# Minibinder design against a Patescibacteria CMP/dCMP-type deaminase domain-containing protein

The target was a CMP/dCMP-type deaminase domain-containing protein from the Patescibacteria group.

Target sequence, possibly one domain of the protein: MQDYFDQASAYLQDSNCAKIKLGAVIVKNNVILSTACNLCAPNGNSYNDRHVHCLRMDVTSGTGYELCKGIHAEVIACLNIRPGRTIEELAQFANYKKPAKKDILSAFTAEEKTRLKNATMYLAGHYYSCDGCKRFLAILGIRDIRFKESRIR

Starting binder sequence: QEYYYYSFSIVDPNEVTARIRRRDGSTRTFRARLAPGEDPDDFLELFWAFDPENFEPSDLREPPFRGVQLLEFEDRQ

Predicted structure:
């Protein structure tokens, strides 16, 4: 029945982040609308490169987000409501760029915003969402975020 | 066991509820009635900027939240 955290966990292995791997699914009316993992971009390298060393490795969770050049799973899951966006398009919304509300809203059609509004996000691999991600989700009307830390056997 | 969450609901055009379950299992519930004409989506954005995990009832008496009526606030361990 409803372990959308297991569904979200299936995407952890696709993440290239060295510090923490996250999987996300967006659900509405018991249908998965979109899925993602977090993606890191080493300085000057493609988002497809494995990020072996993270500048935030020794930083307390919830702090030092200005050091992270990656794109969070929450943001990518929203943007993936339309499949086929390029990594460059996704990177415009990385938290460190602090995208403006108007730019976030204009990234989606009215139909896409209607699909996302009042959906539930399931995030596997973490216990909170950062302020930038919460803001991104609030702007899109996603107001129910559920978290499960990693399923270590 | 269970999961942690941030949940914000709009009950009718003027009433909002936030529920948070933290990693330590504690929960926080906040319910409020917005000032007439206040858009709950605008309130949500302000509320996130105020960090709902550290929000206190006295914050409703200050700008930018002035005019919001607190209906319920609970912290449970």
């Amino acid at each position: 029945m409803q372990d959308y955290f297991d569904q979200a966990s299936a995407y952890l292995q696709d993440s290239n982040c060295a510090k923490i791997k996250l999987g996300a699914v967006i659900v509405k009316n018991n249908v998965i609308l979109s899925t993602a993992c977090n993606l890191c971009a080493p300085n000057g390298n493609s988002y497809n490169d494995r990020h072996v060393h993270c500048l935030r490795m020794d930083v307390t969770s919830g702090t030092g987000y200005e050091l992270c050049k990656g794109i969070h799973a929450e943001v990518i899951a929203c943007l993936n409501i339309r499949p086929g966006r390029t990594i460059e398009e996704l990177a415009q919304f990385a938290n460190y760029k602090k995208p403006a509300k108007k730019d976030i809203l204009s990234a989606f059609t009215a139909e896409e915003k209607t699909r996302l509004k009042n959906a539930t996000m399931y995030l596997a691999g973490h216990y909170y969402s950062c302020d930038g991600c919460k803001r991104f989700l609030a702007i899109l009307g996603i107001r129910d975020i559920r978290f499960k830390e990693s399923r270590i056997r | 066991q269970e999961y942690y969450y941030y949940s914000f609901s709009i009950v009718d055009p003027n009433e909002v509820t936030a529920r948070i379950r933290r990693r330590d299992g504690s929960t926080r519930t906040f319910r409020a009635r917005l000032a007439p004409g206040e858009d709950p989506d605008d309130f949500l954005e302000l509320f996130w900027a105020f960090d709902p995990e550290n929000f206190e009832p006295s914050d409703l008496r200050e700008p930018p939240f002035r005019g919001v009526q607190l209906l319920e606030f609970e912290d449970r361990q």

All structures here, and all gains, losses and neutral results, were computed rather than measured.

## Step 1: E45L

E45, in the binder's first helix, lay against target K101 and formed a salt bridge with it. Replacing it with leucine lowered predicted affinity, so the starting design remained the current lead.

L45 packed on target R135 and A138 instead, and binder W48 gained contacts, but the binder also lost its Y6 packing on target K134 and its D41 salt bridge to target K117. Extra nonpolar contact apparently could not repay the loss of charge pairing on this basic surface.

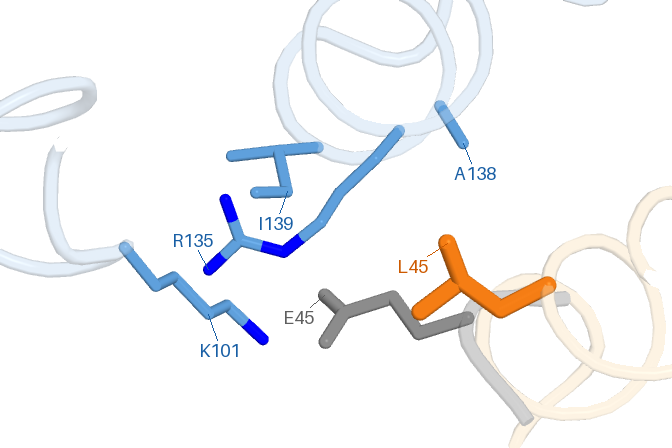
E45L near target K101, R135, A138 and I139, with the old side chain gray, the new one orange and target residues blue. Throughout, dashed lines are the polar contacts of just the one model drawn; only those that persist from model to model count as bonds in the text.

## Step 2: Y3W

Binder Y3, in the loop before the first strand, rested on target F5 and R146. With tryptophan there, the predicted effect was strongly negative.

No reliable bound arrangement emerged. The larger indole may fit poorly where tyrosine sat, though there were no contacts to check this against.

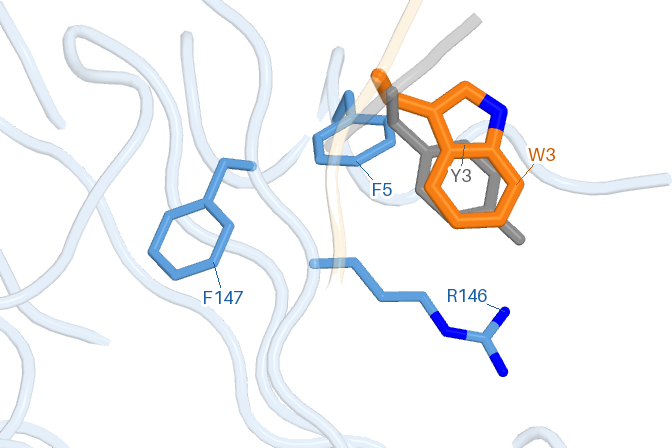
Y3W with target F5, R146 and F147.

## Step 3: E2S

The binder's loop residue E2 only grazed target K148. Changing it to serine left predicted affinity about the same, and the mutation was not kept.

S2 made equally little contact, suggesting that the acid had contributed little despite the nearby lysine.

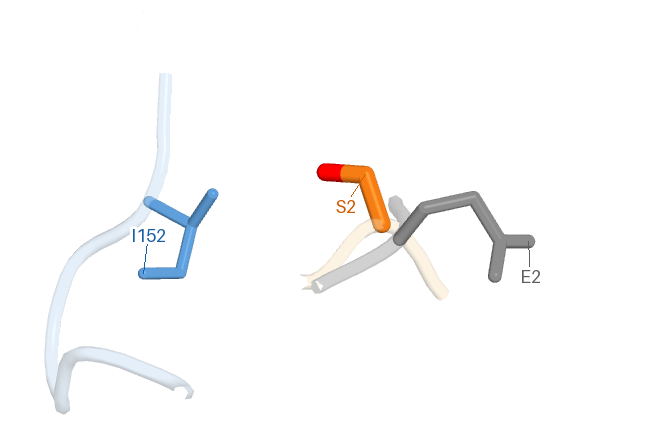
E2S with target I152.

## Step 4: Y3E, S7K and I10D

Three binder positions changed together. Y3 had packed on target F5 and R146, while in the first strand S7 had brushed target R143 and D144, and I10 had leaned on R143. Predicted affinity was far lower.

The complex could not be modelled with confidence. Each new charge looked complementary to a nearby target residue, but two packing side chains were sacrificed. That may have been the cost, although no single mutation could be blamed.

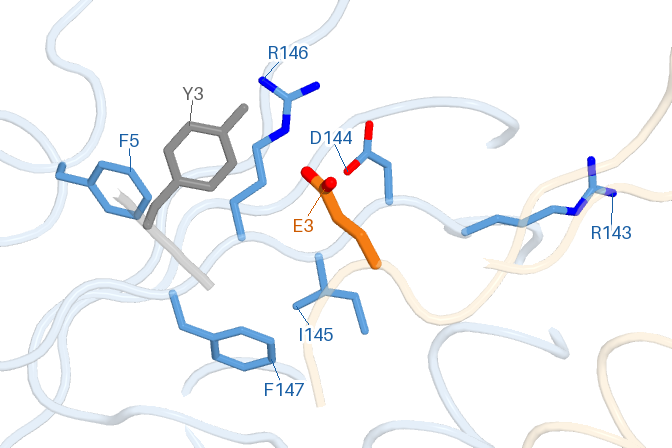
Y3E, with the variant laid onto the earlier design's pose, beside target F5 and R143 through F147.

## Step 5: R23F

From a binder loop, R23 packed on target Y127 and made a salt bridge with target E149. The predicted effect of phenylalanine was neutral, and the current lead stood.

F23 still packed on Y127, but the salt bridge disappeared, as did binder Y4's hydrogen bond and packing with E149. Binder D42 gained a salt bridge to target K101, which may have offset these losses.

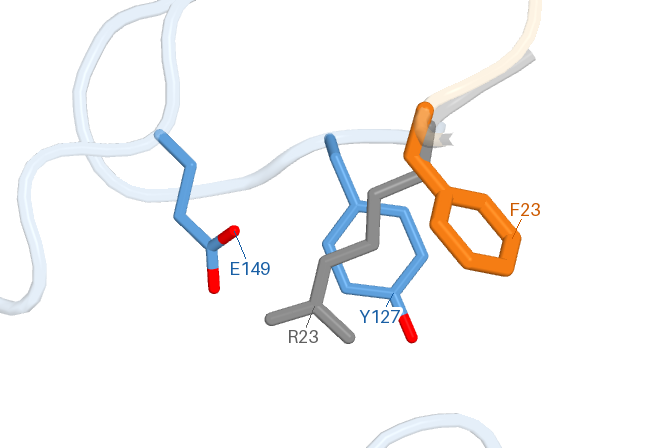
R23F with target Y127 and E149.

## Step 6: R23Y

The same binder arginine, with its contacts to target Y127 and E149, was changed to tyrosine. Predicted affinity hardly moved, so R23 stayed.

Y23 packed on both target residues. Binder Y4 lost its hydrogen bond to E149, while binder W48 gained packing on target R143 and I145. Both aromatic substitutions suggested that the salt bridge was dispensable when Y127 remained covered.

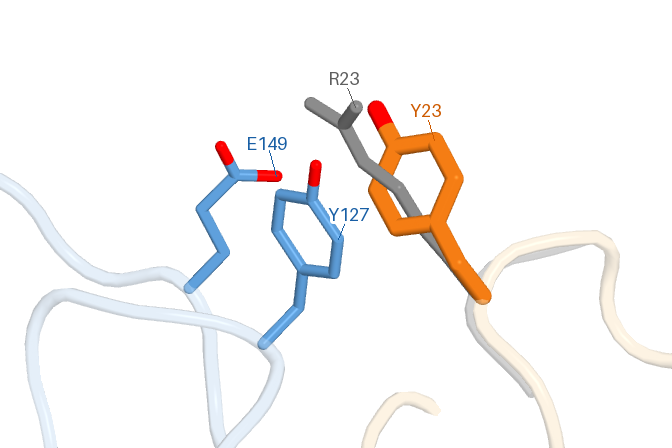
R23Y with target Y127 and E149.

## Step 7: Y5K, L44Y and E45M

Binder Y5, in the first strand, lay on target R146. In the helix, L44 packed on target A138 and R143, and E45 paired with target K101. Together, the three mutations had a large negative predicted effect.

No dependable pose was found. Lysine beside R146 could be repulsive, tyrosine could crowd A138, and methionine could not form the salt bridge, but these possibilities were not separated.

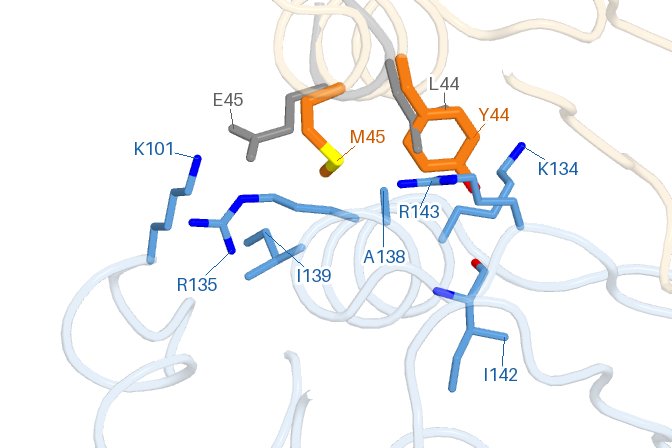
L44Y and E45M, with the variant laid onto the earlier design's pose, near target K101, K134, R135, A138, I139, I142 and R143.

## Step 8: D51N

D51, in the binder loop after the helix, made only glancing contact with target K134. Asparagine brought no appreciable change in predicted affinity and was set aside.

N51 stayed just as peripheral, so the charge here seemed unimportant. Binder W48 again picked up packing on target R143 and I145, without evident benefit.

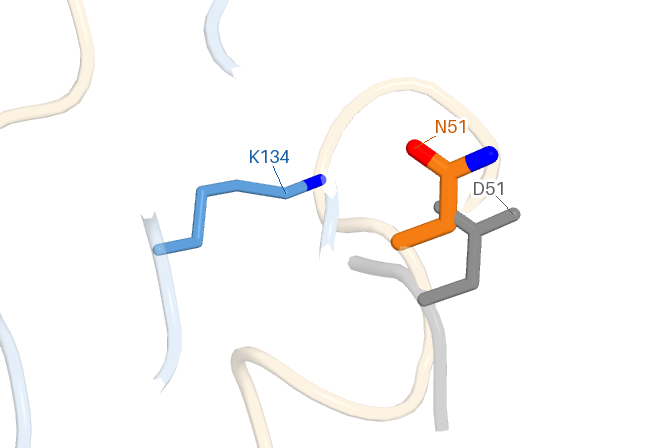
D51N with target K134.

## Step 9: S7R

S7, in the binder's first strand, scarcely reached target R143 and D144. Arginine raised predicted affinity, and this variant became the current lead.

R7 packed on D144 and formed a salt bridge with it. The longer, positive side chain probably gained more from that pairing than it lost by approaching target R146. Binder W48 also packed on target R143 and I145, but those contacts had already appeared in variants that did not improve.

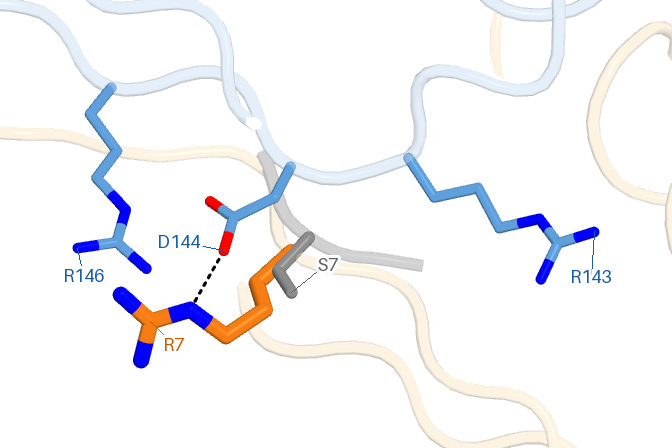
S7R with target R143, D144 and R146.

## Step 10: F8D

Binder F8, next along the strand, packed on target R143 and shared a backbone hydrogen bond with it. Predicted affinity fell sharply with aspartate.

The variant had no trustworthy pose. An acid beside arginine might seem attractive, but aspartate offers little packing surface and is poorly suited to strands, either of which could have mattered.

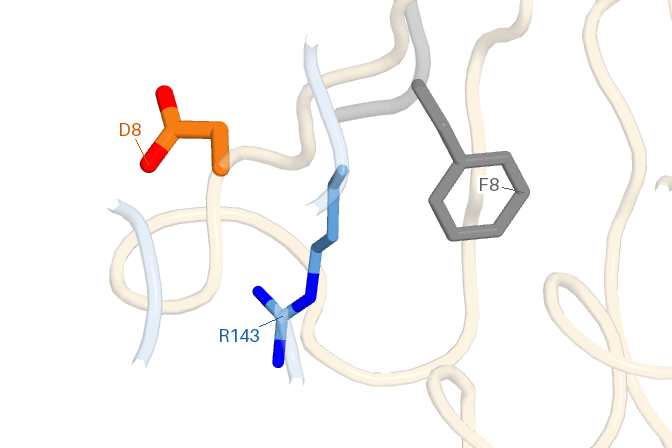
F8D, with the variant laid onto the earlier design's pose, beside target R143.

## Step 11: R7A, I10T and R23M

In the current lead, binder R7 paired with target D144, I10 packed on target R143, and R23 engaged target Y127 and E149. The predicted effect of replacing all three was strongly negative.

The binder could not be placed confidently. Serine at position 7 and aromatic residues at 23 had each been compatible with a modelled complex, so losing either salt bridge alone seemed an incomplete explanation. I10T or the combination may have been responsible.

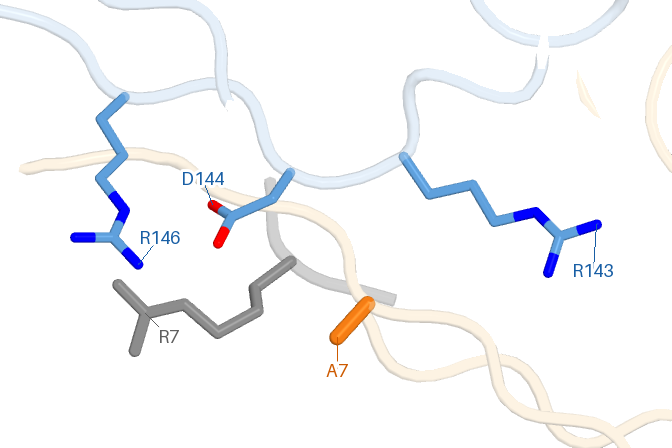
R7A with target R143, D144 and R146.

## Step 12: F8Y

Binder F8, which held target R143 through both ring and backbone, was given a hydroxyl by mutation to tyrosine. Predicted affinity was lower, and F8 was retained.

Y8 kept the backbone hydrogen bond but no longer packed on R143. Taken with F8D, this suggested that the position favored a nonpolar ring.

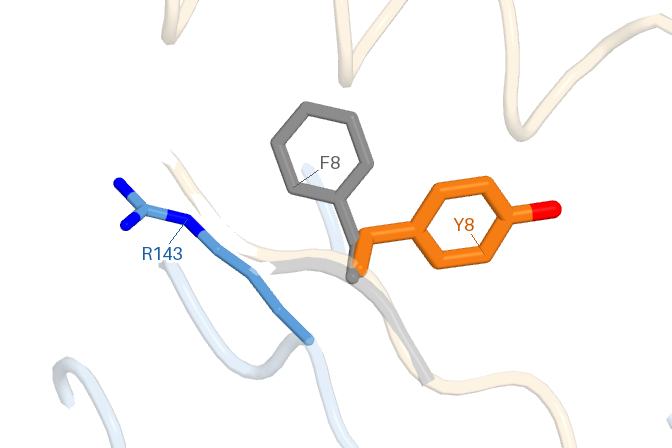
F8Y with target R143.

## Step 13: I10H

Binder I10, which packed on target R143 from the first strand, was replaced by histidine alone. The result was a much lower predicted affinity.

No convincing complex was obtained. Every variant that replaced I10 had fared this way, though only this one isolated the position. A nonpolar, branched side chain may support the strand or its fit against R143.

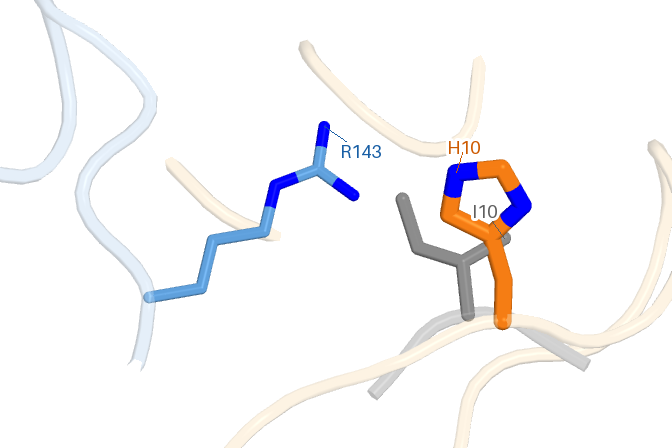
I10H with target R143.

## Step 14: L44Q

L44, in the binder helix, packed on target A138 and R143. The predicted effect of glutamine was positive, and it joined R7 in the current lead.

Q44 kept the A138 packing and added hydrogen bonds to target R143 and the backbone of target I142. The site apparently suited a slender side chain with a polar tip, able to satisfy groups that leucine could only cover.

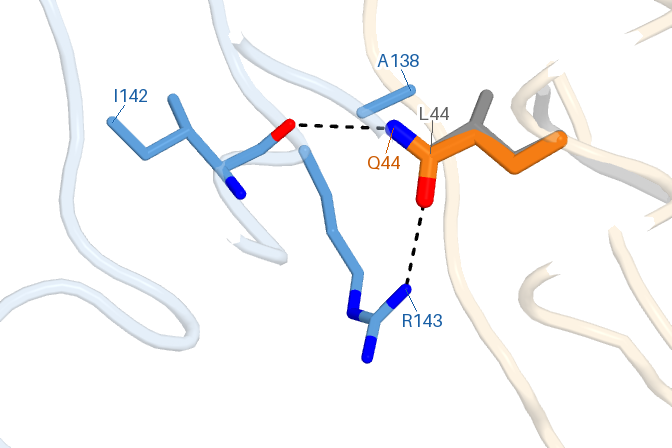
L44Q with target A138, I142 and R143.

## Step 15: W48F, F50Q and P52L

Binder W48, in the helix, packed on target K134, A138, I142, R143 and I145 and made a backbone hydrogen bond to K134. In the following loop, F50 had no lasting target contact and P52 just brushed K134. Predicted affinity was higher with the three mutations, and all were carried forward.

F48 preserved the tryptophan's contacts except that with I142. Q50 added a backbone hydrogen bond to K134, and L52 packed on the same lysine. Elsewhere in the binder, Y6 gained packing on target Y128, Q44 on target R143 and A49 on target R135. The helix end and loop may have settled more closely around K134, but no mutation could be credited individually.

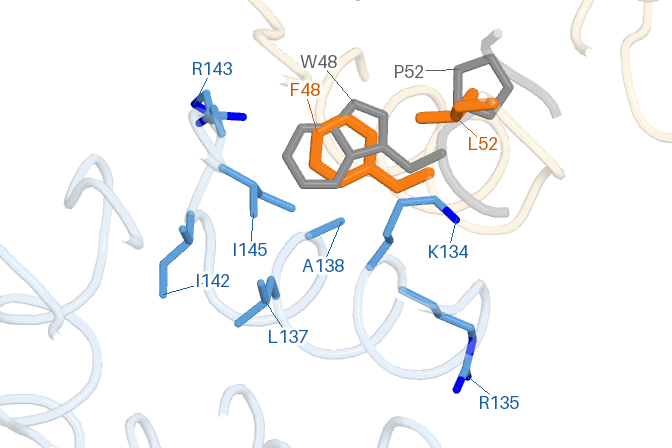
W48F and P52L with target K134, R135, L137, A138, I142, R143 and I145.

## Step 16: F48Y

Binder F48 packed on target K134, A138, R143 and I145, with a backbone hydrogen bond to K134. Tyrosine left predicted affinity essentially unchanged, so the current lead kept phenylalanine.

Y48 traded packing on R143 for a hydrogen bond to its backbone, and binder Y4 lost its packing on target E149. The gain and losses appeared to cancel.

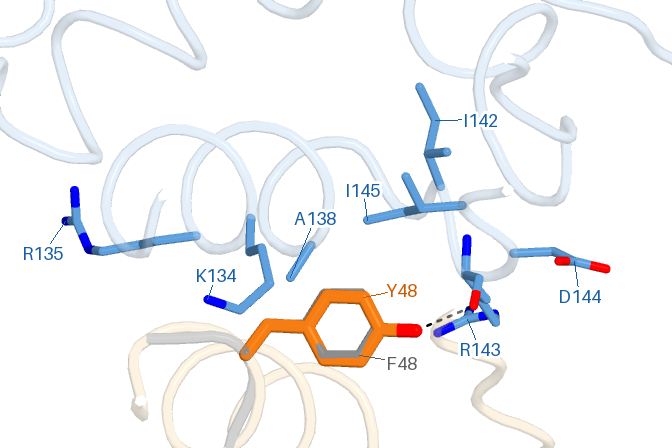
F48Y with target K134, R135, A138 and I142 through I145.

## The final design

The best design overall came from step 15 and carried S7R, L44Q, W48F, F50Q and P52L. Its predicted affinity was far higher than the starting design's, and its interface was modelled with confidence.

Final binder sequence: QEYYYYRFSIVDPNEVTARIRRRDGSTRTFRARLAPGEDPDDFQELFFAQDLENFEPSDLREPPFRGVQLLEFEDRQ

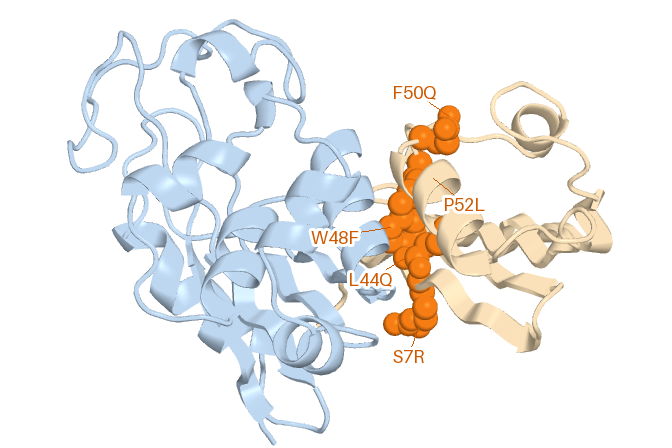
The final complex, with the target pale blue, the binder pale orange and side chains that differ from the start as orange spheres.

## What this target wants from a binder

The predictions favored a binder strand paired along target R143 to F147, through backbone hydrogen bonds from binder Y4, Y6 and F8. Tyrosines at binder positions 3 to 6 covered target F5, Y127, Y128, K134, R146 and F147. Position 7 favored arginine to reach target D144, and position 8 favored phenylalanine against target R143. Isoleucine was best left at position 10, although it was not among the final contacts.

On the binder helix, the predictions favored glutamine at 44 for hydrogen bonding, glutamate at 45 facing target K101 and R135, and phenylalanine or tyrosine at 48 over target A138 and I145. Binder D41 and D42 added salt bridges to target R143 and K101, while Q50 and L52, favored only as a set with F48, engaged target K134. Binder positions 2, 23 and 51 tolerated the single mutations tried.

The predictions argued against tryptophan at binder position 3, aspartate or tyrosine at 8, histidine at 10 and leucine at 45. They also gave no support to trading a packing side chain for an acid merely because a target arginine lay nearby.